# Fitting a nanobody to a nucleotidyltransferase surface

A surface that mixes exposed hydrophobic side chains with charged ones poses a chemical problem: a binder must cover the former without stranding the latter away from water or a polar partner. Our example is a bacterial nucleotidyltransferase domain-containing protein, and the binder is a nanobody.

Target sequence: MQQHDDLQTALALLFDNVPTGSKVSLFGSRARGGARVKSDHDFLVIEPRVRDCFAEMVRLSSLLGSALIPADILVLSESTFQRWRREPNSLANHAWREGRIYESVA

Starting nanobody: EVQLVESGGGLVQAGGSLRLSCVASGISFDFYYTAWYRQPPGNERDWVATIIDDKTKYADSVKGRFTVSRDNAKNTLYLQMNSLEPEDTATYYCWDLMFLIWGQGTLVTVSS

Predicted starting complex, target first:
Amino acid sequence: MQQHDDLQTALALLFDNVPTGSKVSLFGSRARGGARVKSDHDFLVIEPRVRDCFAEMVRLSSLLGSALIPADILVLSESTFQRWRREPNSLANHAWREGRIYESVA
Amino acid sequence: EVQLVESGGGLVQAGGSLRLSCVASGISFDFYYTAWYRQPPGNERDWVATIIDDKTKYADSVKGRFTVSRDNAKNTLYLQMNSLEPEDTATYYCWDLMFLIWGQGTLVTVSS
Repeated sequence: MQQHDDLQTALALLFDNVPTGSKVSLFGSRARGGARVKSDHDFLVIEPRVRDCFAEMVRLSSLLGSALIPADILVLSESTFQRWRREPNSLANHAWREGRIYESVA
Repeated sequence: EVQLVESGGGLVQAGGSLRLSCVASGISFDFYYTAWYRQPPGNERDWVATIIDDKTKYADSVKGRFTVSRDNAKNTLYLQMNSLEPEDTATYYCWDLMFLIWGQGTLVTVSS
């Protein structure tokens, strides 16, 4: 219940603050190795082009943090995502196979 | 099945150097998005350094002393640790975000 509200809020904030054509996918506790997770959400953000993944991850994490939604952000460019999508058992492959990629209609 | 195996740990005196290795087994492996973490005895796992593509970032406590590098021919990620301090004593782990896998860890002990 609370996490559903936070998820919708997080997706809205992310899509309002990333380039048009960006995509978002969720990845769960397996990315963190379990009990050490401090955030409720892990997002893979796929942007058409990315100049500095470190800076973009910080920017988006801070955006969600200011809305009281602790989250970890992984940022990939579209070209990197498409390359890694083909690697079996990669995060990108799982996101693509499971069909859990959100897109902005705008 | 891909596994990460760390090695190169051991006992070293303060001021010394070690080079840790993280080797991917099973297949050829890009260390595209990989981090080093360490767990001091009795403490939580702390972030040390991350490499994404050709860019690196370091925790303040190791900046200037530790360097991450790759050798694609050997399917290996390295952590070069210089000017070691007793506070660097920990089990060191590599973690790959593209495959969501941890290594088993290698112990580094820095004596006074």

Every structure and outcome here comes from computation, with nothing measured in an experiment. Residues are numbered sequentially along each chain, without an antibody numbering scheme.

At the start, the binder's CDR1 loop reaches target Met57, Leu74, Thr80, Arg83 and Trp84. CDR2 gathers around target Phe54, and CDR3 meets target Ala31, Leu74, Trp84 and Asn89 through Leu91. Each round makes substitutions in the best binder so far, called the reference.

## CDR2 and CDR1 around target Phe54 and Leu74

In round 1, our calculations indicate that K55N is neutral toward complex formation. Binder Lys55 hydrogen-bonds to the backbone of target Arg51 and rests against Phe54. Asparagine keeps only the ring contact, while binder Trp102 picks up target Ala35. The hydrogen bond seems dispensable, but the reference stays unchanged.

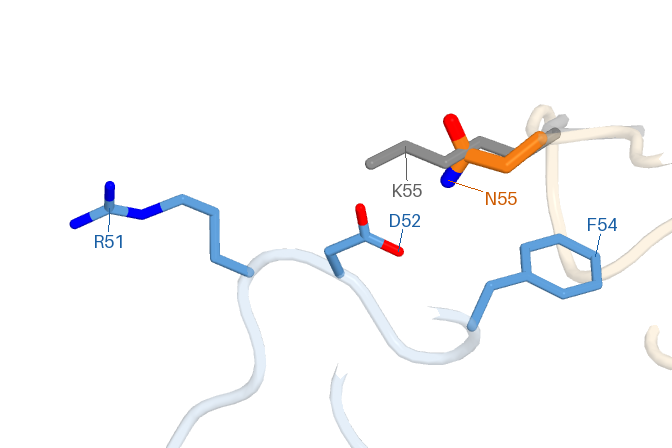
K55N near target Arg51, Asp52 and Phe54, with the old side chain gray, the new one orange and target residues blue. The close-ups each come from a single predicted structure, whose polar contacts are dashed; some don't hold up in repeat predictions, and the text doesn't count them.

After Y32L, Y33I and T50V in round 2, the binder is predicted to lose affinity. In the reference, binder Tyr32 covers target Thr80 and Trp84, binder Tyr33 covers target Met57 and Leu74, and binder Thr50 touches target Phe54. The variant cannot be placed reliably. Losing two rings may cost packing, but no substitution can be singled out.

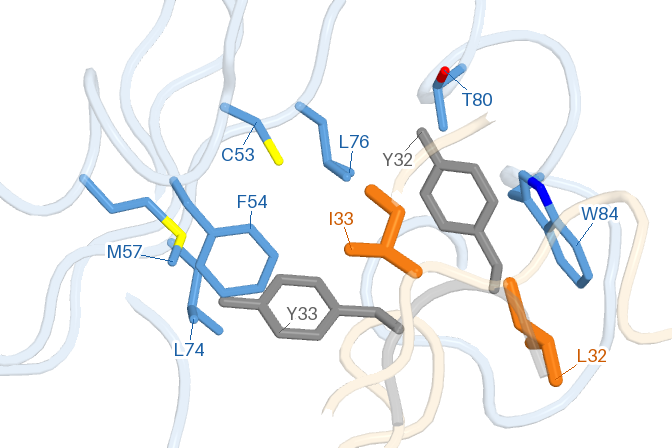
Y33I and Y32L among target Met57, Leu74, Thr80 and Trp84.

The I52T variant of round 3 is expected to bind far less tightly than the reference. Binder Ile52 lies against Cys53 and Phe54 on a target helix, and with threonine no dependable binding mode emerges. A smaller side chain bearing a hydroxyl probably covers this nonpolar patch poorly.

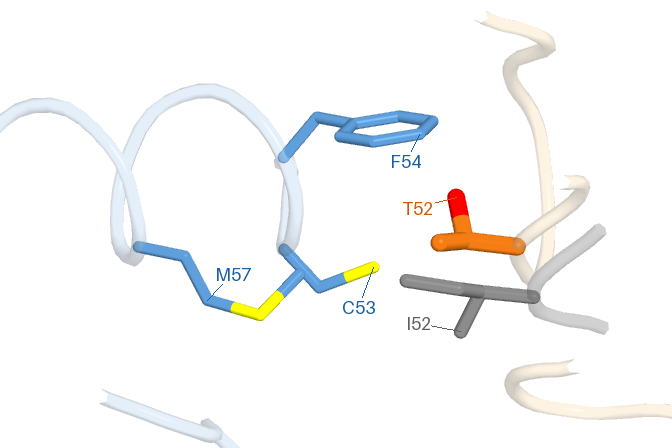
I52T beside target Cys53, Phe54 and Met57.

Round 4, Y33M: a better binder by prediction. Binder Tyr33 presses on target Met57 and Leu74, whereas methionine only grazes the target strand at Leu74, Val75 and Leu76. Binder Arg45 also gains contact with target Gly34. A flexible chain may fit more easily than a ring, though such light contacts do not explain the gain. Y33M is carried forward.

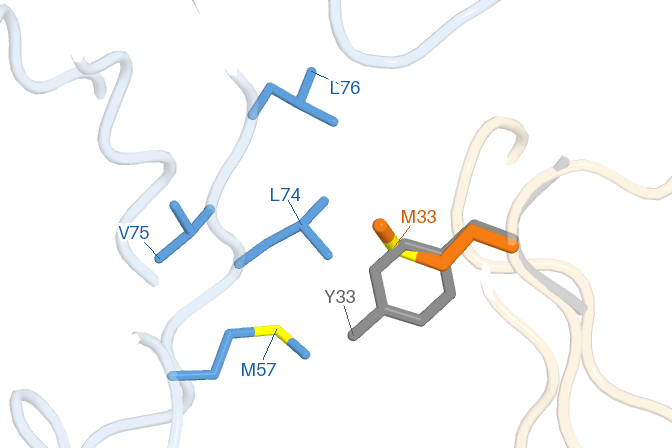
Y33M with target Met57, Leu74, Val75 and Leu76.

## CDR1 and CDR3 at the target's Glu87 loop

In round 5, our calculations indicate that F29S with L97V favors complex formation. Binder Phe29 has no lasting partner, but serine touches target Trp84 and hydrogen-bonds to Glu87 through both backbone and side chain. Neighboring binder Ser28 now bonds to that glutamate too. Binder Val97 retains target Leu74, while binder Asp30 and Arg45 release target Trp84 and Gly34, respectively.

Hydroxyls and backbone amides suit a carboxylate, so the new network is a plausible cause, although the substitutions are not separated. Both enter the reference.

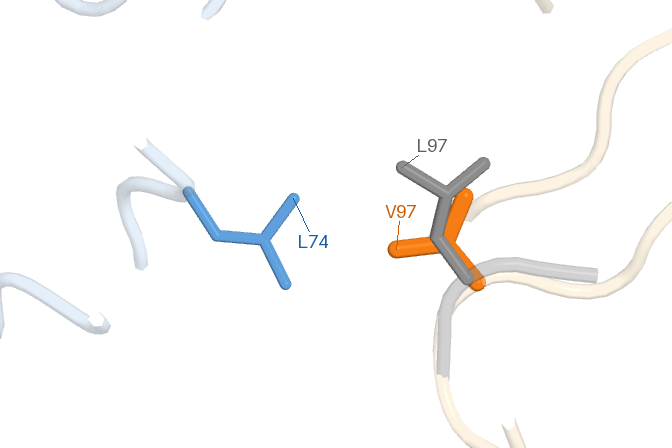
L97V beside target Leu74.

After T50Y and F99N in round 6, the binder shows a large loss in predicted affinity. Binder Thr50 sits against target Phe54, and binder Phe99 spreads over target Trp84, Glu87, Asn89 and Ser90. The variant's placement is uncertain. Tyrosine may crowd the first site, or asparagine may leave the second poorly covered.

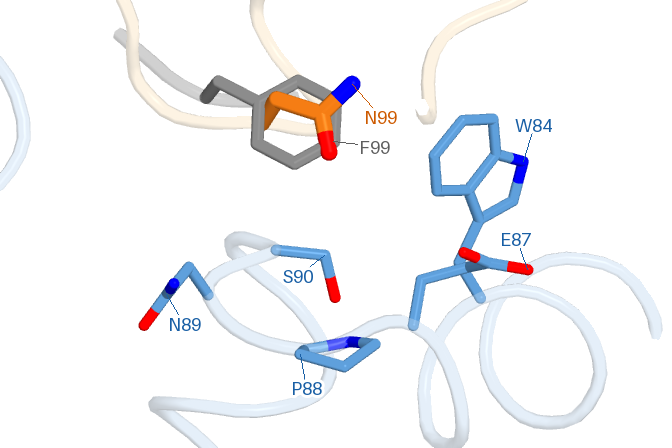
F99N with target Trp84 and the loop from Glu87 to Ser90.

## The flanks of the site

The round 7 variant, with K57R, V97F and L100R, is expected to bind more tightly than the reference. Binder Arg57 keeps lysine's contact with target Phe54 and adds a salt bridge to Asp52. Binder Phe97, like valine, meets target Leu74, and binder Met33 gains target Met57. Where binder Leu100 touches only target Phe27, arginine also reaches target Leu91 and pairs with Asp42, despite approaching the like charge of target Arg32.

Arginine can pack along its stem while pairing at its tip, which may explain the gain, but the credit belongs to the set. All three are carried forward.

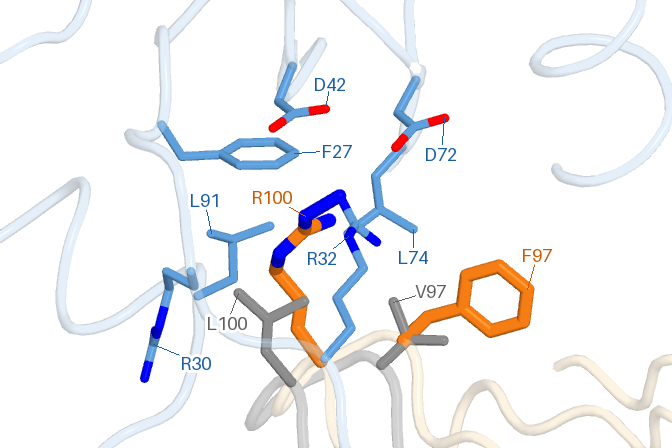
L100R and V97F among target Phe27, Arg32, Asp42, Leu74 and Leu91.

## The target's Trp84 face and the CDR2 edge

In round 8, our calculations indicate that Y32H, K55S and F99W together disfavor complex formation. Binder His32 keeps target Thr80 and Trp84 but lacks tyrosine's contact with Leu76. Binder Ser55 trades the bond to target Arg51 for contact with Phe54, and binder Trp99 keeps phenylalanine's partners. Binder Ser28 loses its backbone bond to target Glu87, and some framework contacts lapse. The smaller ring at position 32 is one possible cause.

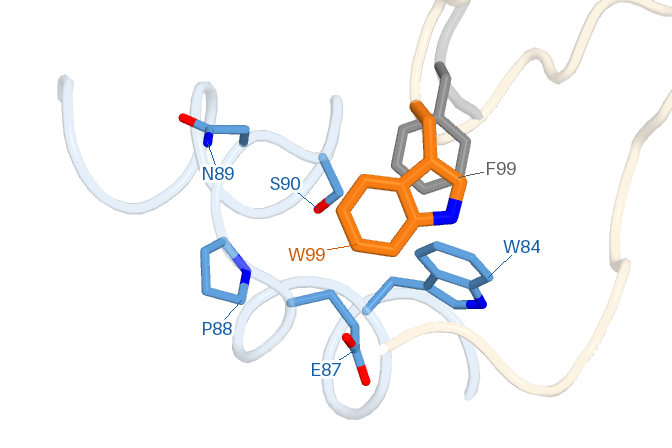
F99W beside target Trp84, Glu87, Asn89 and Ser90.

After S29T and M98I in round 9, modelled affinity falls. Binder Thr29 merely brushes target Trp84, and the hydrogen bonds from positions 28 and 29 to target Glu87 disappear. Binder Ile98 keeps target Trp84 and the backbone bond to Leu91, but exchanges Leu76 for Ser90. Binder Tyr32 loses target Trp84, although binder Asp30 gains a salt bridge to target Arg83. Both new side chains branch near the backbone, and either could disturb the fit.

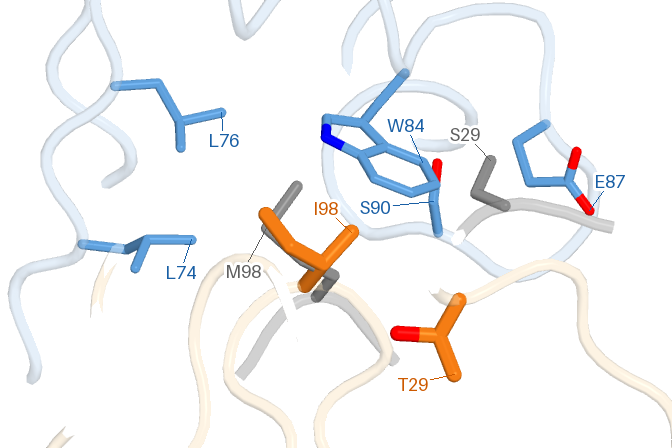
M98I and S29T with target Leu76, Trp84, Glu87 and Ser90.

The S28T variant of round 10 is predicted to bind about as well as the reference. Threonine preserves serine's hydrogen bonds to target Glu87, presumably because it retains the hydroxyl, while binder Trp102 slips off target Gly33. The reference keeps Ser28.

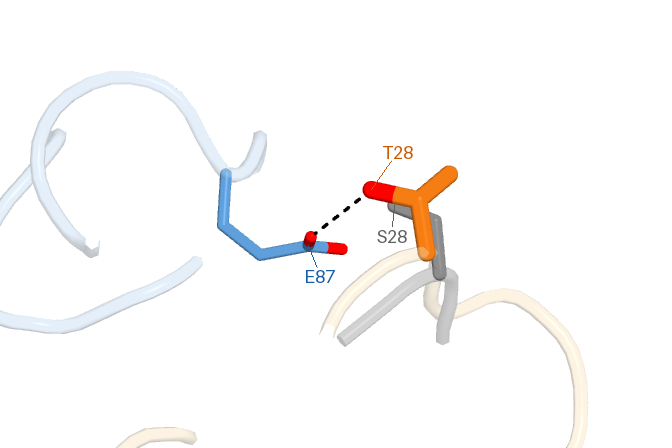
S28T next to target Glu87.

Round 11, K55N with F99L: no appreciable change in predicted binding. Binder Asn55 again gives up the bond to target Arg51. Binder Leu99 holds target Trp84 and Ser90 but releases Glu87 and Asn89. Elsewhere, binder Ile27 gains target Glu87 and binder Met33 loses target Leu74. A sizeable aliphatic group can apparently stand in for the ring at position 99. Neither substitution is kept.

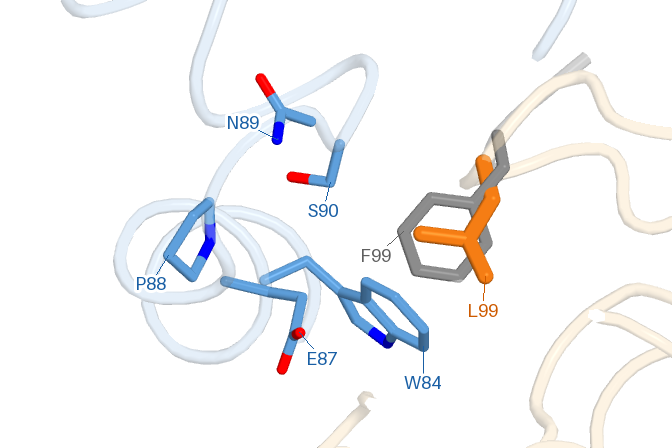
F99L with target Trp84 and the loop from Glu87 to Ser90.

In round 12, our calculations indicate that Y32Q with F99L strongly disfavors complex formation. Binder Tyr32 spans target Leu76, Thr80 and Trp84, whereas glutamine finds no stable partner, and binder Leu99 retains only target Ser90. Among other shifts, binder Ser29 loses a hydrogen bond to target Glu87, and binder Met33 moves from target Met57 and Leu74 to Leu76. Since F99L is tolerated in round 11, suspicion falls on Y32Q or the combination.

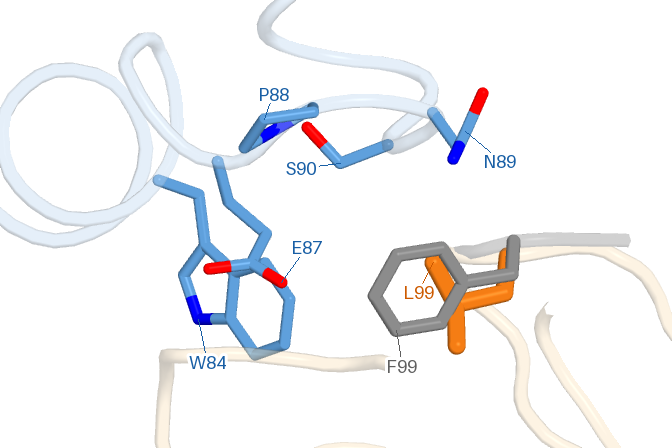
F99L near target Trp84, Glu87, Asn89 and Ser90.

After S28D, S29T and T50I in round 13, computed affinity is about level with the reference. Binder Asp28 disengages from target Glu87, as like charges might. Binder Thr29 touches target Trp84 and Glu87 without serine's hydrogen bonds, and binder Ile50, like threonine, meets target Phe54. Better nonpolar packing there could offset the lost bonds, but the contacts leave this unresolved. The reference stands.

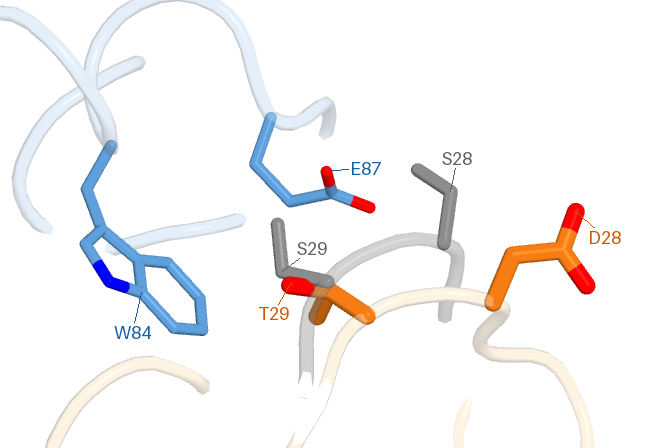
S29T and S28D beside target Trp84 and Glu87.

The round 14 variant, with R57L and F99T, is expected to bind far less tightly. No reliable complex emerges, so we reason from the reference. Leucine cannot reproduce the salt bridge from binder Arg57 to target Asp52, and threonine offers target Trp84 much less surface than binder Phe99 does. Either loss could matter.

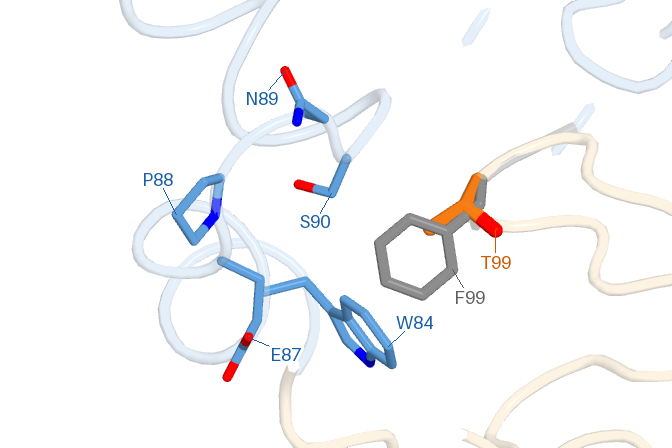
F99T with target Trp84 and the loop from Glu87 to Ser90.

Round 15, S29T alone: a worse binder by prediction. Threonine loses serine's bonds to target Glu87 and only skims Trp84, and binder Ser28 also drops a bond to that glutamate. Binder Met33 and Arg45 lose contacts, while binder Met98 gains target Ser90. The added methyl probably unsettles CDR1. That could account for round 9, although round 13 suggests that other substitutions can compensate.

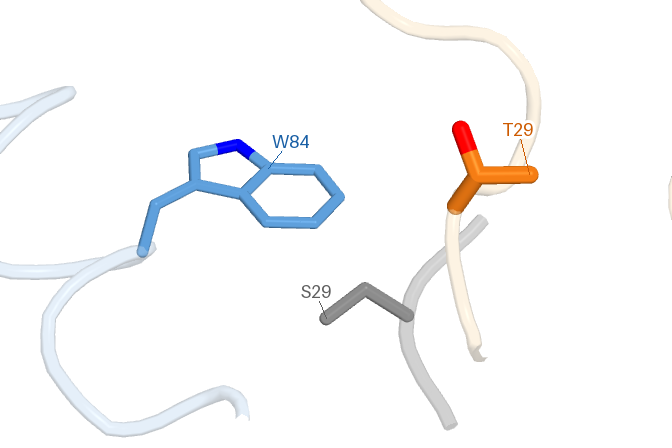
S29T near target Trp84, with the old binder laid onto the new pose.

In round 16, our calculations indicate that Y32R disfavors complex formation. Arginine keeps none of tyrosine's contacts with target Leu76, Thr80 and Trp84. Among nearby changes, binder Ser29 stops packing against target Glu87, and binder Met33 exchanges target Met57 for Leu76. A flexible cation seems a poor replacement for a broad ring on this largely nonpolar patch.

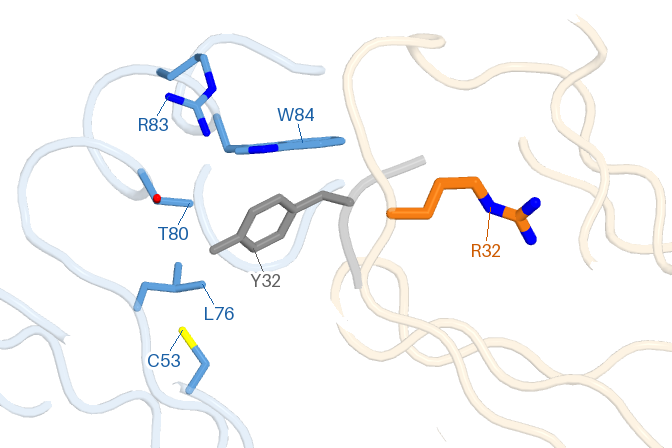
Y32R among target Leu76, Thr80, Arg83 and Trp84.

## The whole interface

The best design is the reference from round 7, which differs from the start by F29S, Y33M, K57R, L97F and L100R. It is predicted to bind far better than the starting nanobody, with moderate confidence in the modelled interface.

Final sequence: EVQLVESGGGLVQAGGSLRLSCVASGISSDFYMTAWYRQPPGNERDWVATIIDDKTRYADSVKGRFTVSRDNAKNTLYLQMNSLEPEDTATYYCWDFMFRIWGQGTLVTVSS

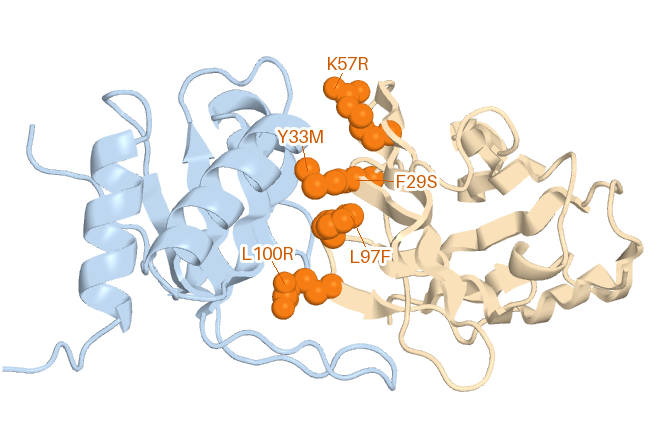
The final complex, with the target pale blue, the binder pale orange and side chains that differ from the start as orange spheres.

The predictions favor hydrophobic cover at two sites. Binder Ile52 supplies it at target Cys53 and Phe54. Around target Trp84, the binder uses the broad ring of Tyr32, a large nonpolar residue at 99 (phenylalanine, with leucine tolerated in one setting), and Met98, whose backbone also bonds to target Leu91. Near target Leu74, methionine is favored over tyrosine at binder position 33, alongside a nonpolar residue at 97.

The favored design also gives the target's acids polar partners: binder Ser29 and a hydroxyl at 28 for target Glu87, and binder Arg57 and Arg100 for target Asp52 and Asp42, though the arginines are introduced only as part of a group. Binder position 55 appears permissive. The predictions argue against threonine at binder position 52, threonine alone at 29 and replacing Tyr32, and, less certainly because other substitutions accompany them, against small polar residues at 99.